Engineer: The target is a DUF4166 domain-containing protein from Gammaproteobacteria: MGNIISRKMGASYDRLSPVIRGVHSGKKVIEGVIRVERGGLLADVICTLFRFPKQNHNCSLRVECHHSSDSILWVRNFDGLILRSHFFSSGNLLCEQMGLLRMYFYPVENDGVLEYRFLKTKFFGIPLPKIFSPKIYAREYEVDGVYCFSVKVSMFAVGKVIAYGGSMDVLTT

The starting nanobody, numbered sequentially along the chain, is: EVQLVESGGGLVQAGGSLRLSCVASGITLRFSYLAWYRQPPGNERDWVATIQGSDTDYADSVKGRFTVSRDNAKNTLYLQMNSLEPEDTATYYCWDFSVNIWGQGTLVTVSS

Modelled complex:
Amino acid sequence: MGNIISRKMGASYDRLSPVIRGVHSGKKVIEGVIRVERGGLLADVICTLFRFPKQNHNCSLRVECHHSSDSILWVRNFDGLILRSHFFSSGNLLCEQMGLLRMYFYPVENDGVLEYRFLKTKFFGIPLPKIFSPKIYAREYEVDGVYCFSVKVSMFAVGKVIAYGGSMDVLTT
Amino acid sequence: EVQLVESGGGLVQAGGSLRLSCVASGITLRFSYLAWYRQPPGNERDWVATIQGSDTDYADSVKGRFTVSRDNAKNTLYLQMNSLEPEDTATYYCWDFSVNIWGQGTLVTVSS
Repeated sequence: MGNIISRKMGASYDRLSPVIRGVHSGKKVIEGVIRVERGGLLADVICTLFRFPKQNHNCSLRVECHHSSDSILWVRNFDGLILRSHFFSSGNLLCEQMGLLRMYFYPVENDGVLEYRFLKTKFFGIPLPKIFSPKIYAREYEVDGVYCFSVKVSMFAVGKVIAYGGSMDVLTT
Repeated sequence: EVQLVESGGGLVQAGGSLRLSCVASGITLRFSYLAWYRQPPGNERDWVATIQGSDTDYADSVKGRFTVSRDNAKNTLYLQMNSLEPEDTATYYCWDFSVNIWGQGTLVTVSS
């Protein structure tokens, strides 16, 4: 019995970089210094309301990862700002609950890269119309043996909301 | 203060049923993202089910056998467990993700 990510991906999971597969097993701590960029004024208001990280090109990020067979709990610490994400299955989809947002993804492999193909969002349990729904582009990849990730969030009427990512050290616990 | 209190656990034979309750005080569950987790003896906590609004989702191992529900008037989360198997033996916890509060747990033992 694999983890929730490997079950959603099937055979394509084995084509991911070993560094990426290593992050998605057991209890892990990932840490590093990353770049966080917010969008314009409206994006800044949205980020503040949803308690997303502030603009910071040198942001300390620590992620405590608790992977089990049927769920994932990530506790992300962006320079003191704690964001908790609970991942679980909904049919064939991978779901992430973060605050009042529930996001639905389909994980895929592309040339060793783990991509999270965004499908839809619910806010407070209510489906968001497409014009109010974020677009989320999230990837996990390897560069010279180093775990890296990138997340970009945009919205139809806002444009860029927030983007963050960088390289991280994977620590065993 | 905010508290979640589980009840309804006990000993049951395989094939039997139990209904767990989780009563909340200090918060209203109506709008919460709520989950049931279980911790089998000697193992880590595993996710069982979630409910938010009318949306419910279940772990593959319990799908079709367990049903999560909420009674807003009683501010109580329920887990109806049918067709119980020995592998369902665990301490069951309710969890309110929004405030990150866990109950104390209620033990369910399923004998063969």

Analyst: All structures and binding effects here are computational predictions, not experimental measurements.

Engineer: The first trial is F31→N, in the binder's CDR1. How is it predicted to fare?

Analyst: It fares worse. F31 lies against the target's F124, and with asparagine the complex cannot be modelled reliably. A small polar amide is probably a poor substitute for that ring-to-ring contact. The starting design remains the parent sequence.

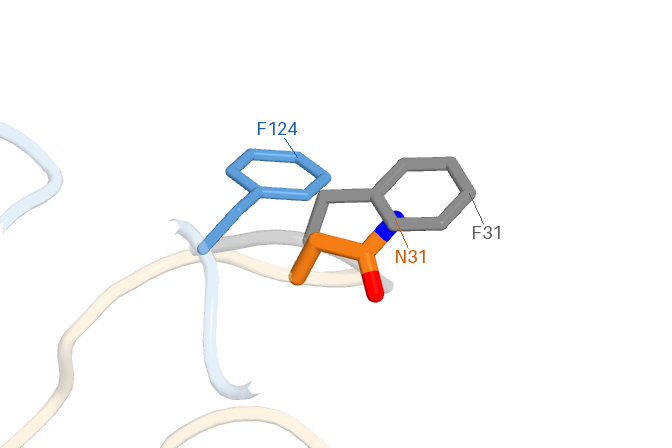
F31→N beside the target's F124, with the old side chain gray, the new one orange and target residues blue. Only one of the repeated predictions is pictured each time, with dashes for its possible hydrogen bonds; the discussion ignores those that don't recur across predictions.

Engineer: How would D55→Y, in CDR2, change engagement with the target?

Analyst: It weakens predicted engagement. D55 forms a salt bridge with the target's K122. Tyrosine removes the negative charge and adds bulk, and either could explain why no dependable binding position emerges. D55 stays.

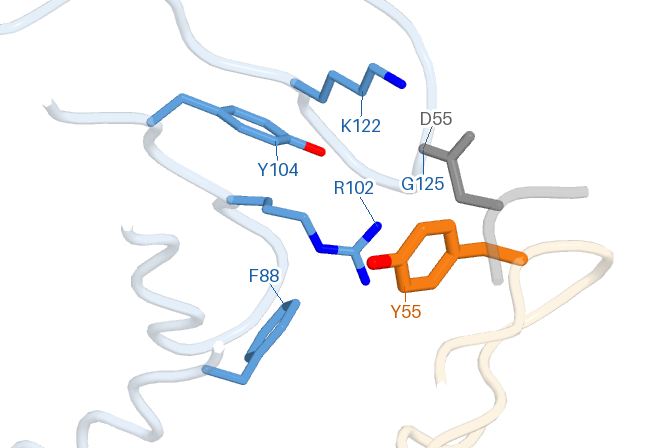
D55→Y with target residues R102 and K122.

Engineer: Suppose I say S98→F, in CDR3, would impair recognition. True?

Analyst: Not true; predicted recognition improves. Serine only grazes the target's R84. Phenylalanine hydrogen-bonds to R84 through the backbone and settles against the target's L100 and F124, a hydrophobic loop patch that plausibly rewards a large ring.

Elsewhere, the binder's Q52 gains a hydrogen bond to the target's R102, while D57 loses its salt bridge there. The binder's D46 bonds to the backbone of target S69, though it also nears the like-charged D70. This variant becomes the parent sequence.

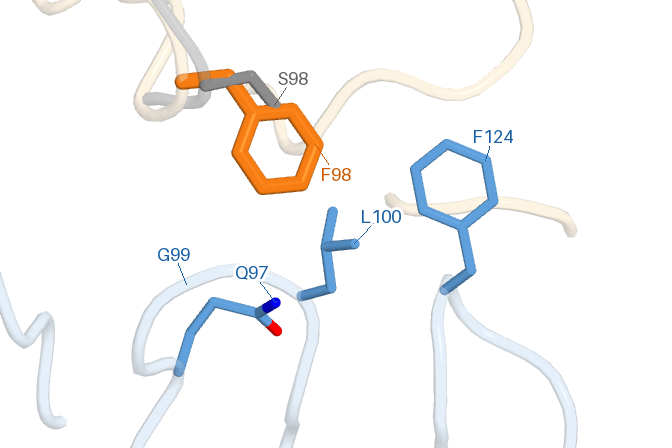
S98→F with target residues L100 and F124.

Engineer: Does F98→V leave affinity intact?

Analyst: No, predicted affinity drops, and the binder's placement becomes uncertain. Valine is hydrophobic too, but probably too short to cover the target's L100 and F124. We keep F98.

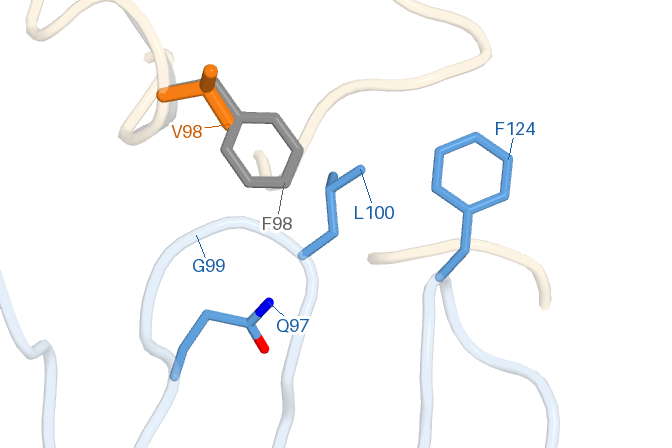
F98→V with target residues L100 and F124.

Engineer: Is binding enhanced by Y33→Q, in CDR1, together with F98→G?

Analyst: No, predicted binding is greatly diminished. Y33 hydrogen-bonds to the target's H86 and rests against H86, F88, Q97 and R102, all on strands. The swaps remove both that ring and the one covering target L100 and F124, and no convincing complex results. The blame cannot be divided, and neither swap is kept.

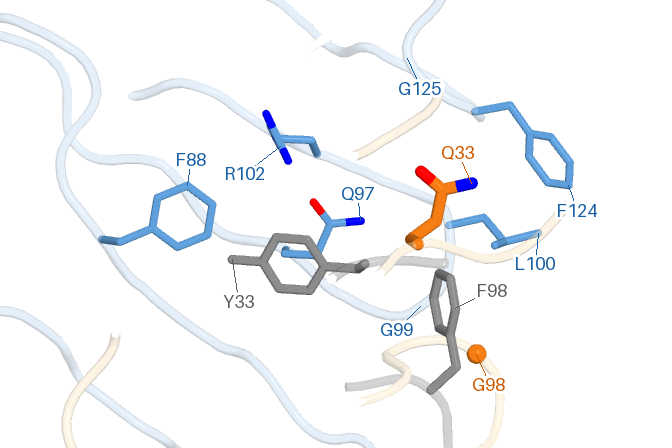
Y33→Q and F98→G with target residues F88, Q97, L100, R102 and F124.

Engineer: How does D55→P compare with the parent sequence?

Analyst: It is predicted to fare far worse, with no reliable placement. In this parent sequence, D55 forms salt bridges with the target's R102 and K122. Proline and tyrosine both discard the charge, which suggests it matters, and proline may also distort CDR2.

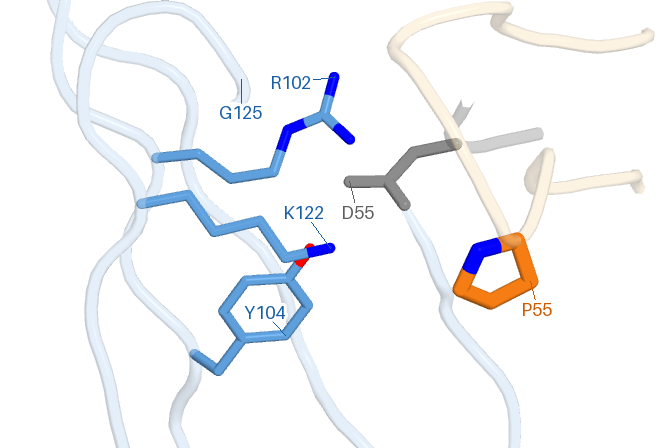
D55→P laid onto the parent sequence's pose, near target residues R102 and K122.

Engineer: How would Y33→F plus F97→G, in CDR3, change engagement?

Analyst: They strengthen predicted engagement. F33 loses tyrosine's contact and hydrogen bond with the target's H86 but still meets F88, Q97 and R102. The binder's F97 lies across target R84, S85, H86, Q97 and G99, whereas glycine only brushes the last two.

The framework gains contacts: binder R45 hydrogen-bonds through its backbone to target S68, D46 bonds to the backbone of target S71, and W47 reaches target S89. Meanwhile, binder F98 loses its bond to R84, and D55 and D57 lose some packing. Perhaps the binder reseats, but neither swap can be credited alone. Both enter the parent sequence.

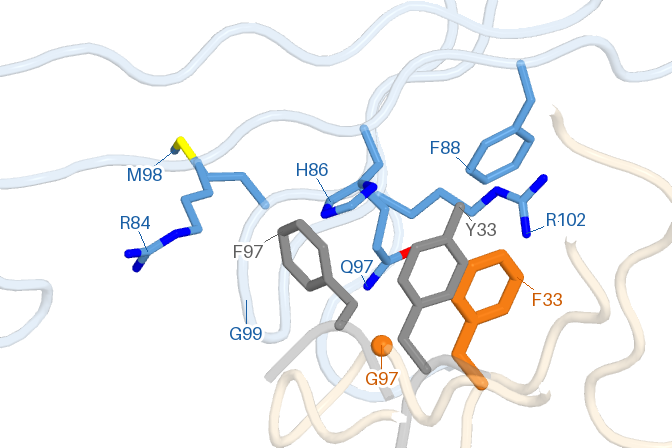
Y33→F and F97→G with target residues R84, H86, F88, Q97 and R102.

Engineer: F33→W would impair recognition. True?

Analyst: True, predicted recognition is severely impaired, and the model finds no trustworthy arrangement. Tryptophan stays aromatic, but its double ring may be too large for the space by the target's F88, Q97 and R102. F33 stays.

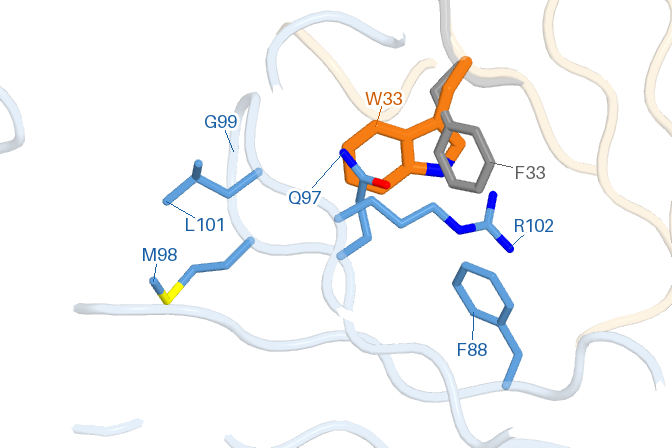
F33→W laid onto the parent sequence's pose, near target residues F88, Q97 and R102.

Engineer: Does N100→D, in the binder's CDR3, leave affinity intact?

Analyst: Yes, predicted affinity is about the same. Asparagine skims the target's R84 and H86, while aspartate forms a salt bridge with R84. The cost of stripping water from the charges may offset that gain. The parent sequence keeps N100.

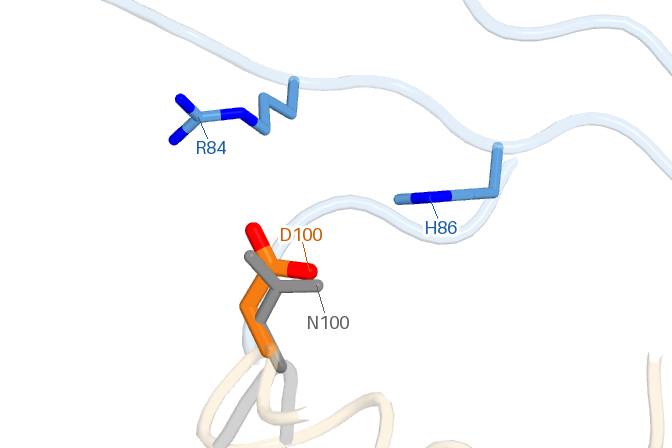
N100→D with target residues R84 and H86.

Engineer: Is binding enhanced by D57→Y with A59→Y, both in CDR2?

Analyst: No, predicted binding falls sharply, with no credible docking. The binder's D57 hydrogen-bonds to the target's S90, and A59 sits against the target's D70. Large rings could crowd these contacts, though the pair doesn't show which swap is responsible. Both are dropped.

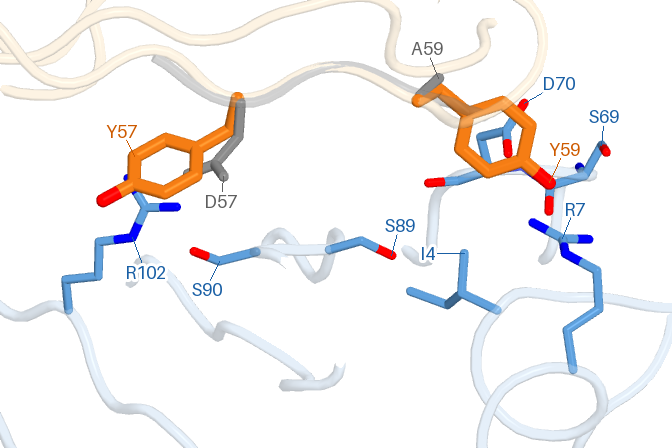
D57→Y and A59→Y laid onto the parent sequence's pose, near target residues D70 and S90.

Engineer: How does A59→L fare against the parent sequence?

Analyst: It is predicted to fare worse. Leucine still touches the target's D70, but at target S68 the backbone hydrogen bond from binder R45 gives way to a simple contact from E44. The larger side chain may nudge the framework along this polar loop. A59 stays.

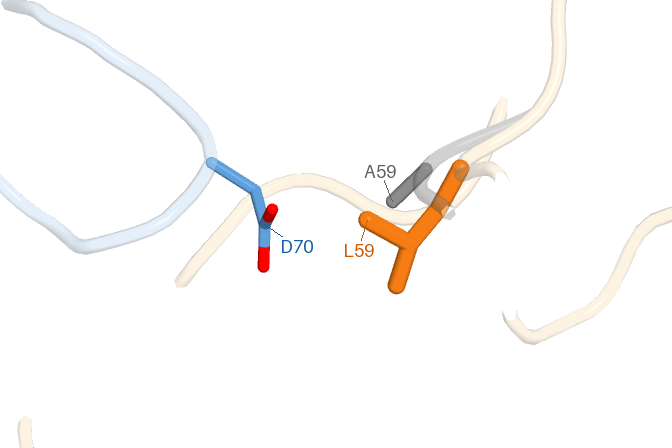
A59→L with the target's D70.

Engineer: How would D57→I change engagement?

Analyst: It greatly weakens predicted engagement, leaving the binding position unresolved. Isoleucine's side chain cannot replace aspartate's hydrogen bond to the target's S90, which suggests this spot needs a polar partner. We keep D57.

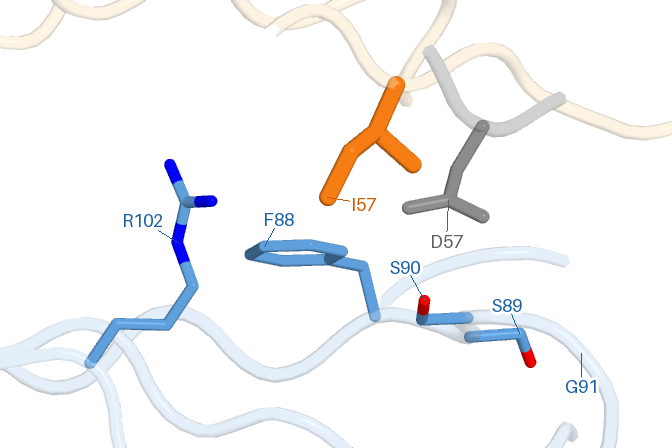
D57→I with target residues F88, S90 and R102.

Engineer: N100→L in the binder would impair recognition. True?

Analyst: True, and the predicted loss is large, with no dependable complex. Asparagine's faint contacts with the target's R84 and H86 hardly explain that. Since aspartate is tolerated, this position may need a small polar residue, either for its surroundings or for the shape of CDR3.

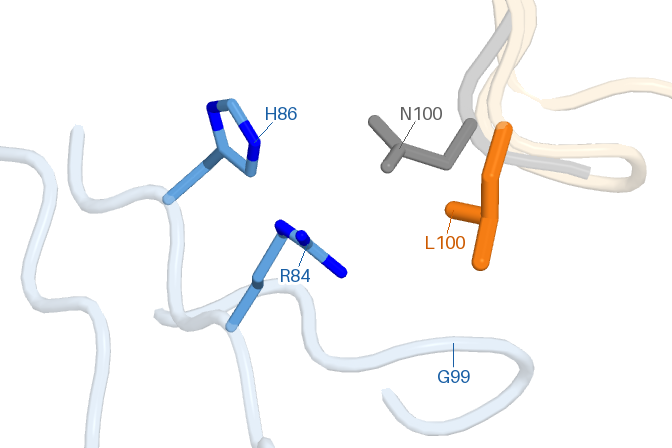
N100→L laid onto the parent sequence's pose, near target residues R84 and H86.

Engineer: Does W95→S, at the base of CDR3, leave affinity intact?

Analyst: No, predicted affinity drops steeply, and the binder has no clear seat. W95 presses against the target's H86 and Q97. Serine probably leaves a gap there and may also deprive the loop of support. W95 stays.

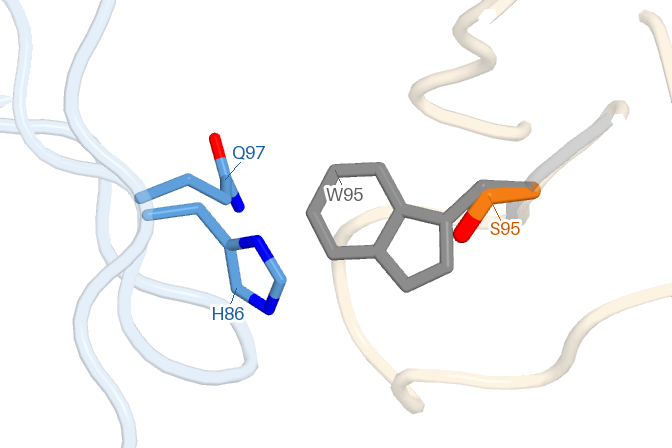
W95→S laid onto the parent sequence's pose, near target residues H86 and Q97.

Engineer: Is binding enhanced by T56→I, in CDR2?

Analyst: Yes, predicted binding is enhanced. Neither threonine nor isoleucine makes lasting contact with the target, so contacts don't explain it. An effect on the loop holding the binder's D55 and D57 is conceivable, but only a guess. I56 joins the parent sequence.

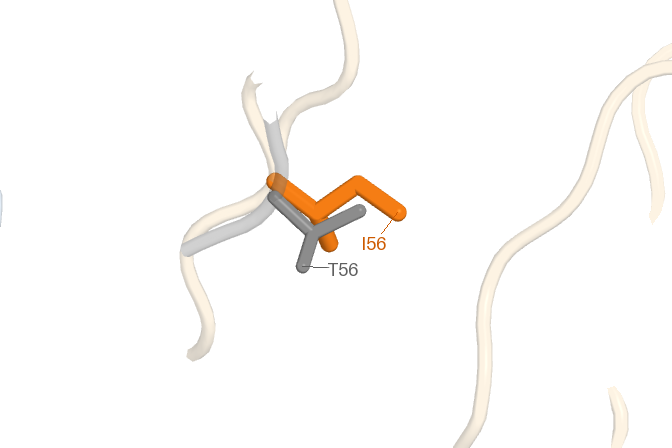
T56→I, with no target residue close enough to be drawn.

Engineer: How does F33→K fare?

Analyst: It is predicted to fare far worse, without a credible binding position. Lysine removes the ring lying against the target's F88, Q97 and R102, and would bring a positive charge near that arginine. Taken with the tryptophan result, this suggests a single neutral ring fits best. F33 stays.

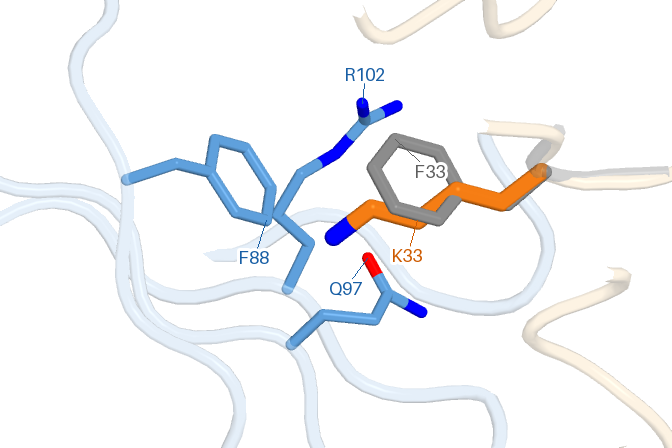
F33→K laid onto the parent sequence's pose, near target residues F88, Q97 and R102.

Engineer: How would A59→L combined with N100→D change engagement?

Analyst: They greatly weaken predicted engagement. The model cannot place the binder reliably, so the earlier salt bridge to the target's R84 cannot be confirmed. The separate trials make leucine beside the target's D70 the likelier cause, but both predate I56. Neither swap is kept.

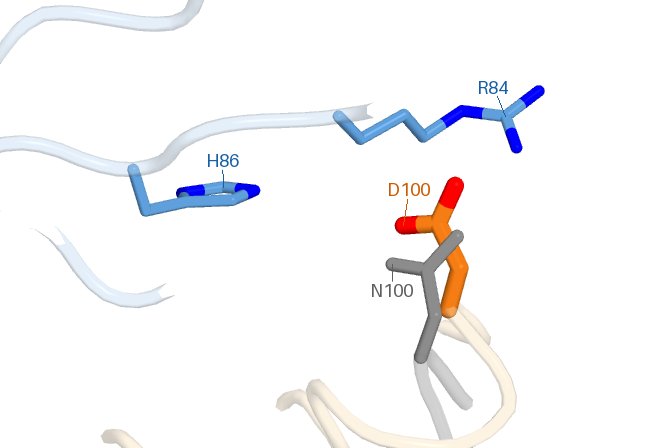
The N100→D swap of this pair, with target residues R84 and H86.

Engineer: A59→L alone, now alongside I56, would impair recognition. True?

Analyst: True, predicted recognition is greatly impaired. Leucine keeps touching the target's D70, but framework hydrogen bonds disappear: binder E44 to target H66, the W47 backbone to target S71, and S61 to target D70. E44 bonds to target S68 instead. Again, extra bulk seems to displace the framework, and leucine alone could account for the paired trial's loss. A59 stays.

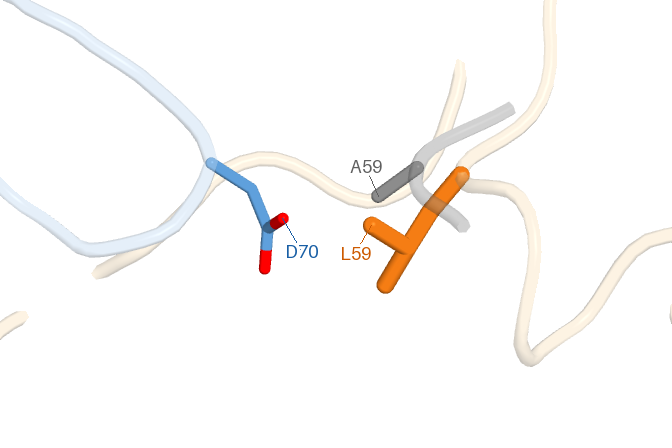
A59→L with the target's D70.

Engineer: Which design comes out best overall?

Analyst: The one carrying Y33→F, T56→I, F97→G and S98→F. It is predicted to bind far better than the start, with moderate confidence in the modelled interface. Its sequence is: EVQLVESGGGLVQAGGSLRLSCVASGITLRFSFLAWYRQPPGNERDWVATIQGSDIDYADSVKGRFTVSRDNAKNTLYLQMNSLEPEDTATYYCWDGFVNIWGQGTLVTVSS

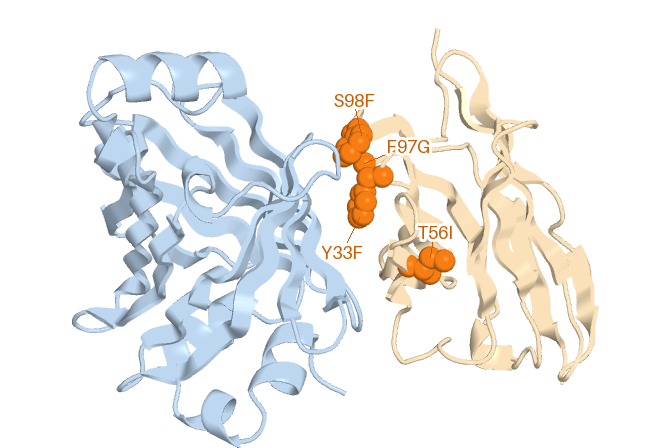
The final complex, with the target pale blue, the binder pale orange and side chains that differ from the start as orange spheres.

Engineer: What does this target want from a binder?

Analyst: The predictions favor aromatic side chains at the center: binder F33 against target F88, Q97 and R102, W95 against H86, and F98 on the hydrophobic patch of L100 and F124. Phenylalanine is also preferred to asparagine at binder position 31, though that was tested only in the starting design.

Around these, they favor polar partners: binder D55 for target K122, D57 for S90 and Q52 for R102. A small alanine at binder position 59 appears to let framework residues 44 to 47 and S61 hydrogen-bond to target H66 and the S68 to S71 loop. Binder position 100 accepts asparagine or aspartate. I56 helps for unclear reasons, and G97 is supported only together with F33.

They disfavor shrinking the side chains at binder positions 95 or 98, tryptophan or lysine at 33, losing the aspartates at 55 or 57, added bulk at 59, and leucine at 100.